Researcher: The surface our minibinder covers is a stretch of strands and adjoining loops on a TfoX/Sxy family protein from Gammaproteobacteria.

The target sequence is: MTKPVSDYILYLVELLGCVGAVKVKSMFGDYGVYAQGVMFALIHQDILYLKVNADTIMDFTQKGLLPFSYQKQGKTYRIHYYQCPEEALEDEDMMRIWAVNAYKVALTAHSLKSMSSFDDSC

The 67-residue starting binder is: VEITLEDKKEQLKNRRAFIEENIEEKKELIKNNPDSPERKDRLEFLKDLMKEYKELEELLKKLEEEQ

Predicted complex (target, then binder):
């Protein structure tokens, strides 16, 4: 039985609209949050996670924020999505700062995939 | 409320795209850090991600054939 989307998730999506036009895509109880076709956030069990990279991860870890954990076959894998700071969850201006940075991280990662291919076609 | 066949297909496609993003990120991390002490764990995770990706593709193929 599928639950209706919680009011809190609706609030989070509205708040993330500070990035621009966002699309939310369901993934069996999880939600991917996209801007212009690039996923920059995810929501798992009412917890918002933002995309990070090597340059931004310290901003999260120094606040004690944890990565999203992926369970497979008794092993726990962590991916580069970290819990959203509480200050952003309570303030649209703060969310704009954190969410725009997450979107820029996601956009850079998307662009680098196209450029980082070393092939021997030469 | 039960999800429709089209909703199930859409969610599987969304999951597949998410898994693909993680696969590409792990590939880049492995290639850019060949001497990392985490290399073995990263390769194992990549293997599991690729397995899940293939399973999602097979399930989608079966569901599309049922139409």
């Amino acid at each position: 039985m599928t639950k209706p989307v919680s009011d809190y998730i609706l609030y989070l999506v509205e708040l993330l609209g500070c990035v621009g036009a966002v699309k939310v895509k369901s993934m069996f109880g999880d939600y991917g949050v996209y801007a212009q076709g690039v996923m920059f956030a995810l929501i798992h069990q009412d917890i918002l996670y933002l995309k990070v990279n090597a340059d931004t991860i310290m901003d999260f870890t120094q606040k004690g924020l944890l990565p999203f954990s992926y369970q497979k076959q008794g092993k726990t894998y962590r991916i580069h999505y970290y819990q959203c700071p509480e200050e952003a969850l309570e303030d649209e201006d703060m969310m704009r700062i954190w969410a725009v940075n997450a979107y820029k991280v996601a956009l850079t990662a998307h662009s680098l995939k196209s450029m980082s291919s070393f092939d021997d076609s030469c | 409320v039960e999800i429709t066949l089209e909703d199930k297909k859409e969610q599987l496609k969304n999951r597949r795209a998410f898994i693909e993003e993680n696969i590409e990120e792990k590939k880049e991390l492995i290639k850019n850090n060949p001497d990392s002490p985490e290399r073995k764990d990263r390769l194992e995770f990549l293997k599991d991600l690729m397995k899940e990706y293939k399973e999602l593709e097979e399930l989608l193929k079966k569901l599309e054939e049922e139409q």

How do they meet?

Modeller: All the structures and outcomes here are computed predictions, not measurements. The binder's first helix runs past target S26, M27 and F28 toward K51 and H80, while its second lies against target Y70, K72 and Y77. Each mutant is compared with the parent sequence, meaning the best design so far.

Researcher: Are binder substitutions Q11I and N22L, made together, predicted to harm or help the complex?

Modeller: They harm it greatly, leaving no reliable docking. Both sit in the first helix. Binder Q11 hydrogen-bonds to target S26 and the F28 backbone, which isoleucine's side chain cannot do, while binder N22 only grazes target I79. Lost hydrogen bonds are a plausible cause, but this mutant cannot separate the substitutions.

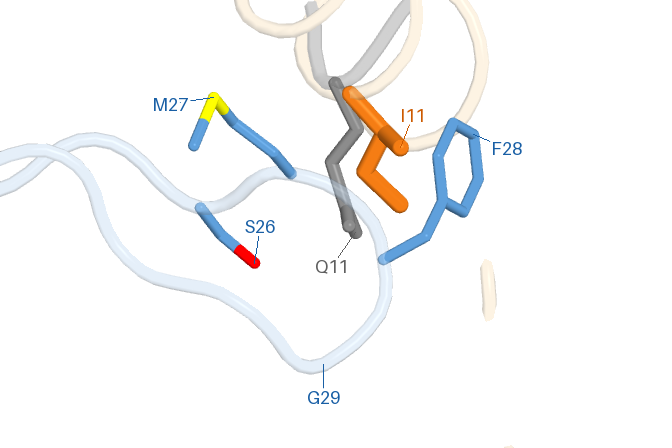
Q11I is overlaid on the earlier pose near target S26, M27 and F28, with the old side chain gray, the new one orange and target residues blue. Each close-up shows one of several predicted models, with close polar atoms joined by dashes; the text counts only contacts that most of the models share.

Researcher: What is the computed verdict on K8I with I19W?

Modeller: Severely detrimental, with no dependable pose. In the first helix, binder K8 brushes target F28, and binder I19 rests against target Y70. Tryptophan may be too bulky there, or the lysine may matter more than its light contact suggests.

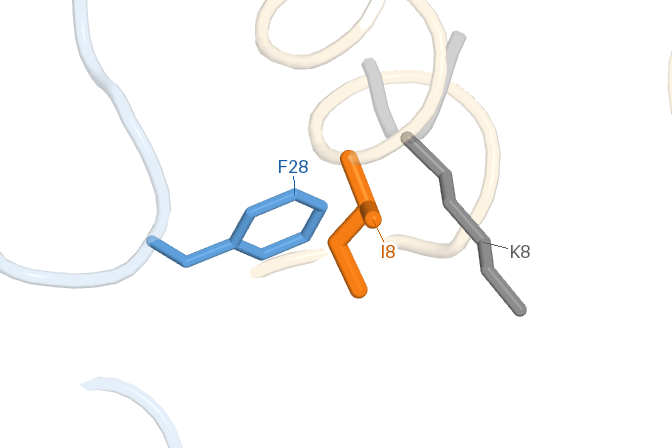
K8I is overlaid on the earlier pose beside target F28.

Researcher: Where does the E44W and F45Y mutant stand against the parent sequence in predicted binding?

Modeller: Far behind, and it cannot be placed with confidence. In the second helix, binder E44 forms a salt bridge with target K75, and binder F45 nestles against target Y70, Y77 and I79. Tryptophan removes the charge, and tyrosine brings a hydroxyl into a largely nonpolar site. Either could be responsible.

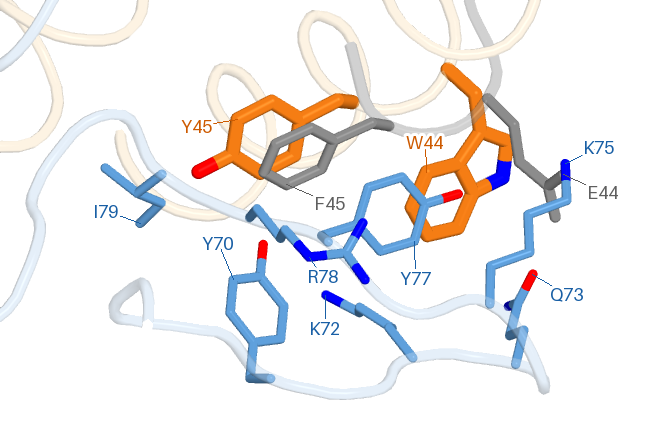
F45Y and E44W are shown with target Y70, K75, Y77 and I79.

Researcher: Is the F45D mutant expected to be a stronger binder?

Modeller: No, weaker. Aspartate still touches target Y77 but reaches neither Y70 nor I79. Binder I19 also loses target Y70, although binder E52 moves against it. A short, charged side chain seems a poor replacement for a ring among these nonpolar surfaces.

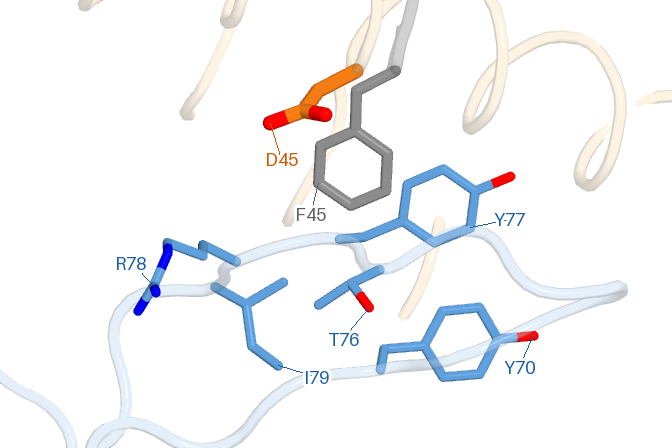
F45D is shown with target Y70, Y77 and I79.

Researcher: Can F45V be regarded as beneficial in the predictions?

Modeller: No, it is detrimental. Valine likewise keeps only target Y77, and binder I19 again loses target Y70. New contacts from binder R15 to target M27 and binder F18 to target Y81 don't compensate. Since valine is nonpolar, I infer that this position needs size as well as hydrophobicity.

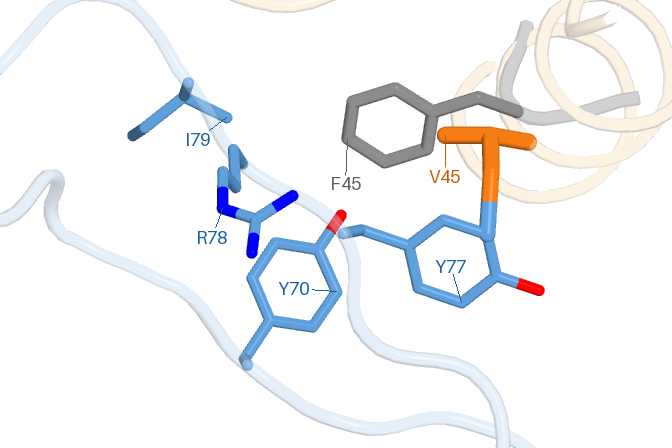
F45V is shown with target Y70, Y77 and I79.

Researcher: Does modelled binding survive N22L alone?

Modeller: Yes, and it improves. Where asparagine only skims target I79, leucine settles against it, a natural pairing of aliphatic side chains. Binder E52 also gains packing against target Y70. N22L joins the parent sequence, and its success points to Q11I as the likely problem in the earlier pair.

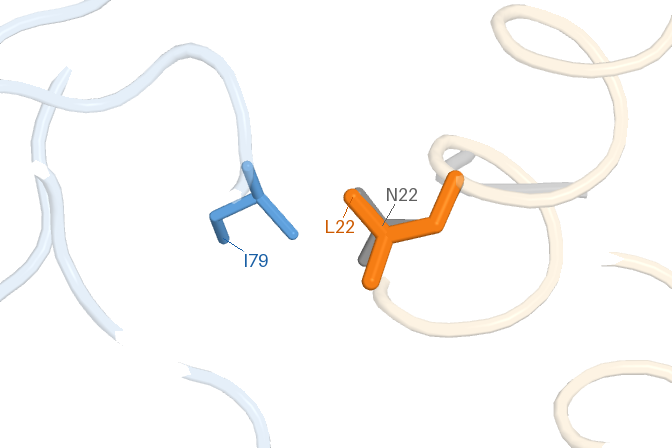
N22L is shown beside target I79.

Researcher: Does the prediction make R15P harmful or helpful?

Modeller: Very harmful, with no trustworthy complex. Binder R15 has only glancing contacts with target M27, D30 and Y70, but it lies within the first helix. Proline lacks the backbone hydrogen a helix needs, so it probably distorts the segment carrying many interface residues.

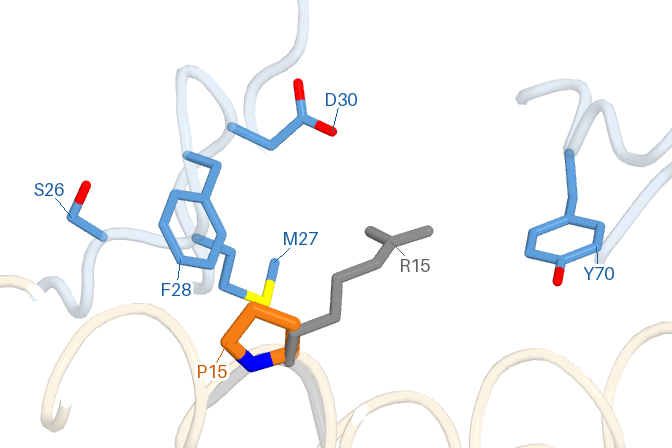
R15P is overlaid on the earlier pose near target M27, D30 and Y70.

Researcher: And the computed verdict on E2Y?

Modeller: Neutral. Binder E2, in the opening loop, scarcely meets target M1, and tyrosine finds no lasting partner. An aromatic ring seems to offer little without a surface to lie on. The parent sequence keeps E2.

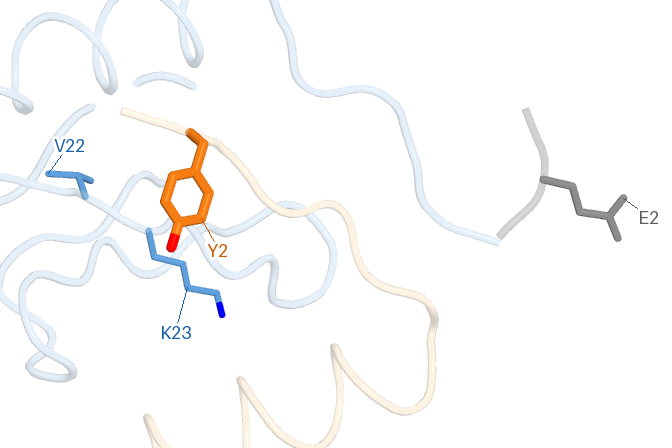
E2Y is shown with target V22 and K23, with the old binder overlaid on the new pose.

Researcher: Where do the predictions place F45L with E52L?

Modeller: Behind the parent sequence. Leucine at binder position 45 retains only target Y77. Further along the second helix, binder E52 hydrogen-bonds to and leans on target Y70, whereas its replacement has no stable contact. Binder L49 loses Y70 too, and binder F18 loses target L42. Gains elsewhere, including a salt bridge from binder R15 to target D30, fall short. The weakened hold around Y70 may explain this, though neither substitution is isolated.

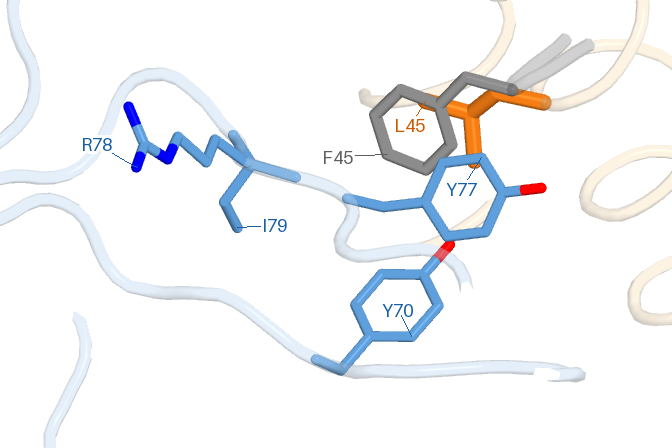
F45L is shown with target Y70, Y77 and I79.

Researcher: Is F18L predicted to bind more strongly?

Modeller: No, more weakly. From the first helix, binder F18 spans a hydrophobic patch of target M27, M39, L42 and I79. Leucine keeps the methionines but misses L42 and I79. Despite added contacts from binder N14, R15 and E52, it apparently fills the patch too poorly.

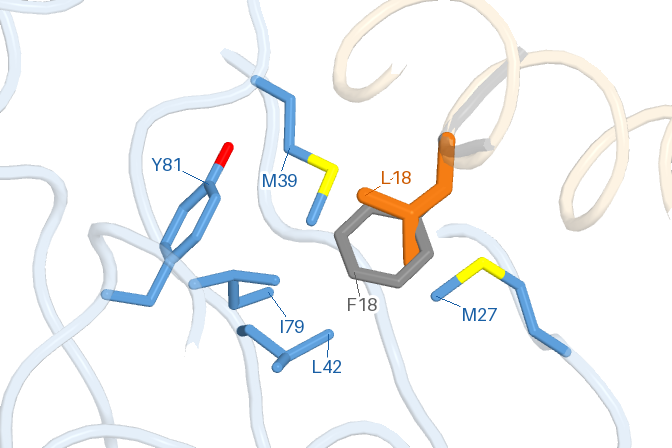
F18L is shown with target M27, M39, L42 and I79.

Researcher: Does E55F count as beneficial for modelled engagement?

Modeller: No, it is detrimental. In the parent sequence, binder E55 on the second helix makes a salt bridge with target K72, while phenylalanine finds no steady partner. Binder E52 takes up that bridge but loses its packing against target Y70, and other contacts shuffle around the first helix. An acid seems better suited to this spot beside a lysine.

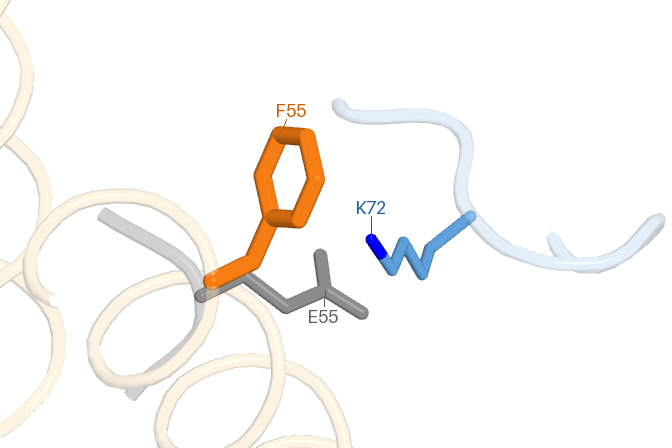
E55F is shown beside target K72.

Researcher: Does predicted binding come through F18M intact?

Modeller: No, it weakens. Like leucine, methionine reaches target M27 and M39 but not L42 or I79. Binder N14 gains target M27, but the salt bridge from binder E21 to target K51 disappears. Both replacements suggest that the patch prefers a broad ring to an aliphatic chain.

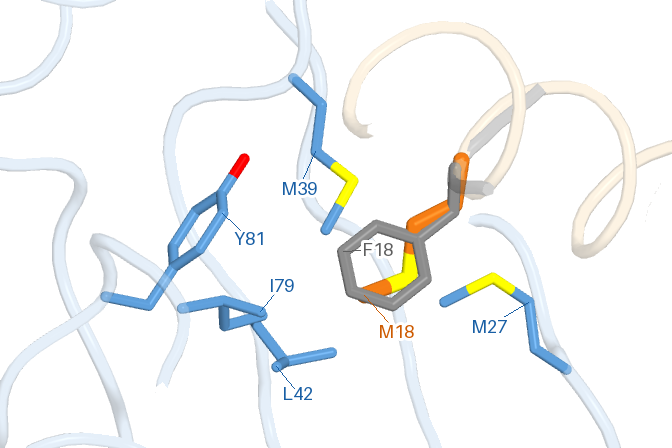
F18M is shown with target M27, M39, L42 and I79.

Researcher: Are I3L and D7E together harmful or helpful in the model?

Modeller: Helpful. In the binder's opening loop, L3 lies against target F28, which isoleucine hardly reaches. In the first helix, the longer E7 similarly firms up a faint contact with target T2. Binder K8 loses its packing against target F28, and binder Q11 its hydrogen bond to target S26, so that bond appears dispensable here. Better reach may explain the gain, but the credit is shared, and both enter the parent sequence.

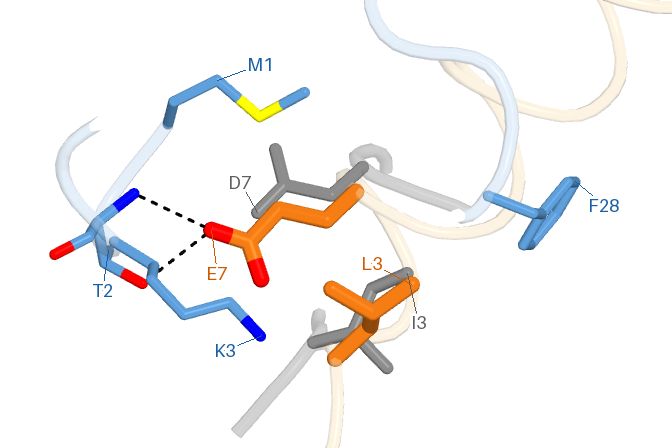
I3L and D7E are shown with target M1, T2, K3 and F28.

Researcher: What is the predicted verdict on E28H with D41E?

Modeller: Neutral. Neither binder E28 in the first helix nor binder D41 in the second holds the target steadily in the parent sequence. The histidine just grazes target L112, and the glutamate target Y77. Such marginal contacts seem to add little, and neither substitution is kept.

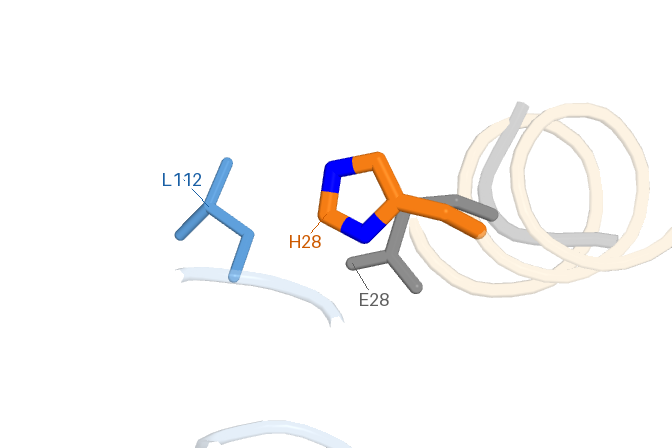
E28H is shown beside target L112.

Researcher: Where does E21R stand in expected binding?

Modeller: Far behind the parent sequence, without a credible pose. Binder E21, in the first helix, forms a salt bridge with target K51 and a hydrogen bond with target Y81. Arginine would put a larger, positive group beside that lysine, probably turning attraction into repulsion.

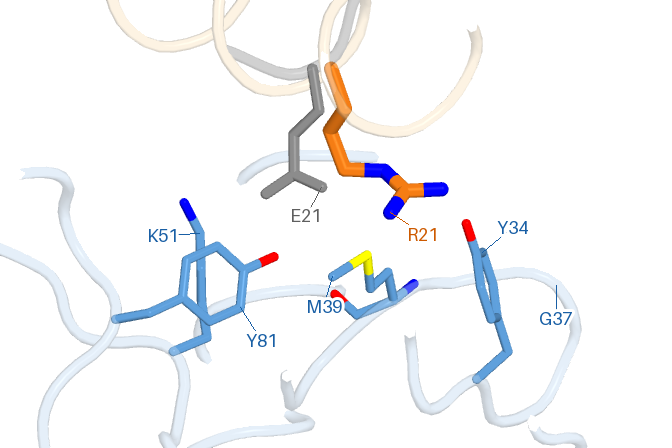
E21R is overlaid on the earlier pose near target K51 and Y81.

Researcher: Is the mutant with E10R and the binder's own K51R modelled as a stronger binder?

Modeller: No, much weaker. Binder E10, in the first helix, has no stable target contact, and binder K51, in the second, only brushes target Q73. Neither arginine finds a partner. The pose shifts, and binder E21 loses target K51 and Y81, while binder E44 loses its packing against target K75. Added positive charge may be unwelcome on this lysine-rich face, but the local contacts don't explain the shift.

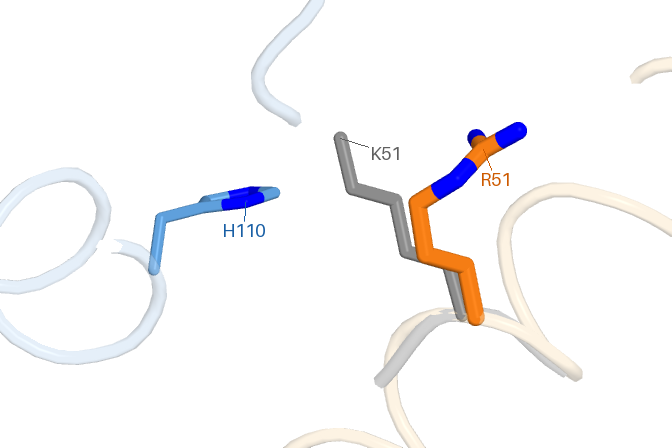
Binder K51R is shown with target H110, with the old binder overlaid on the new pose.

Researcher: Can D41E with Y53F be called beneficial in the predictions?

Modeller: No, it is inconsequential. In the second helix, binder E41 again only skims target Y77, and position 53 makes no lasting target contact with either ring. Binder E44 loses its packing against target K75 at no evident net cost. The parent sequence stays as it is.

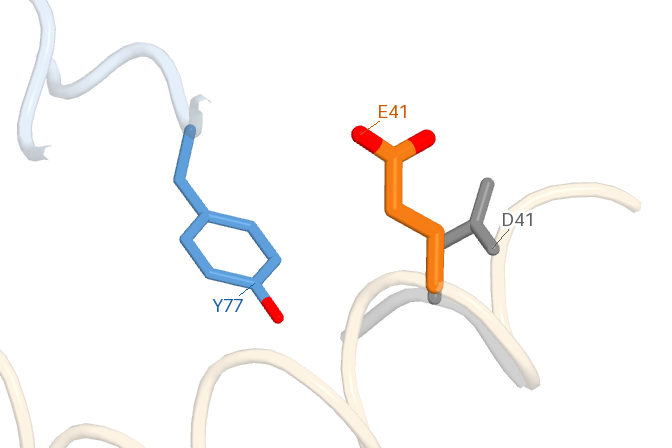
D41E is shown beside target Y77.

Researcher: Does computed binding survive Y53F by itself?

Modeller: Yes, about intact. The missing hydroxyl has no steady target partner to lose. Packing lapses between binder E24 and target K113, and between binder E44 and target K75, suggesting that these contacts carry little weight. Y53F is not carried forward.

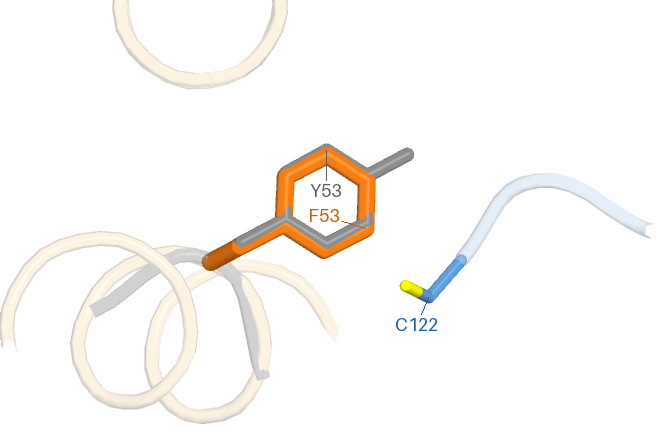
Y53F is shown with target C122.

Researcher: Which design comes out best, then?

Modeller: The one carrying I3L, D7E and N22L, which is predicted to bind far better than the start and has a confidently modelled interface.

Its sequence is: VELTLEEKKEQLKNRRAFIEELIEEKKELIKNNPDSPERKDRLEFLKDLMKEYKELEELLKKLEEEQ

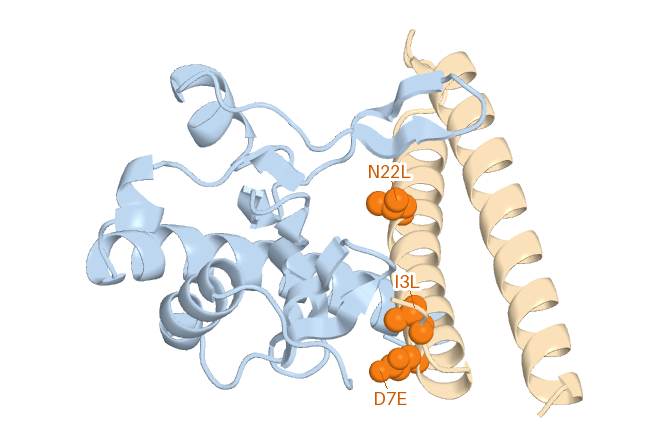
The whole final complex is shown with the target pale blue, the binder pale orange and the side chains that differ from the start as orange spheres.

Researcher: What does this target want from a binder?

Modeller: The predictions favor a well-filled hydrophobic center. That means phenylalanine at binder position 18, over target M27, M39 and I79, and at 45, against target Y70, Y77 and I79, with leucine at 22 adding to the cover of I79. Near target F28 and T2, they favor the pairing of binder L3 and E7, along with binder Q11 for its hydrogen bond to the F28 backbone.

Around that center, they favor acids facing the target's lysines, most clearly binder E21 at target K51 and binder E55 at target K72. Binder I19 and E52 at target Y70, and binder E44 at target K75, also look worth keeping, although they change only in paired mutants. Binder positions 2, 28, 41 and 53 tolerate the substitutions tried but offer no clear gain.

The predictions argue against shrinking either central phenylalanine, putting proline in the first helix, or trading a lysine-facing acid for a nonpolar or positive side chain. Even arginines with no steady target contact call for caution, since they can come with a shifted pose.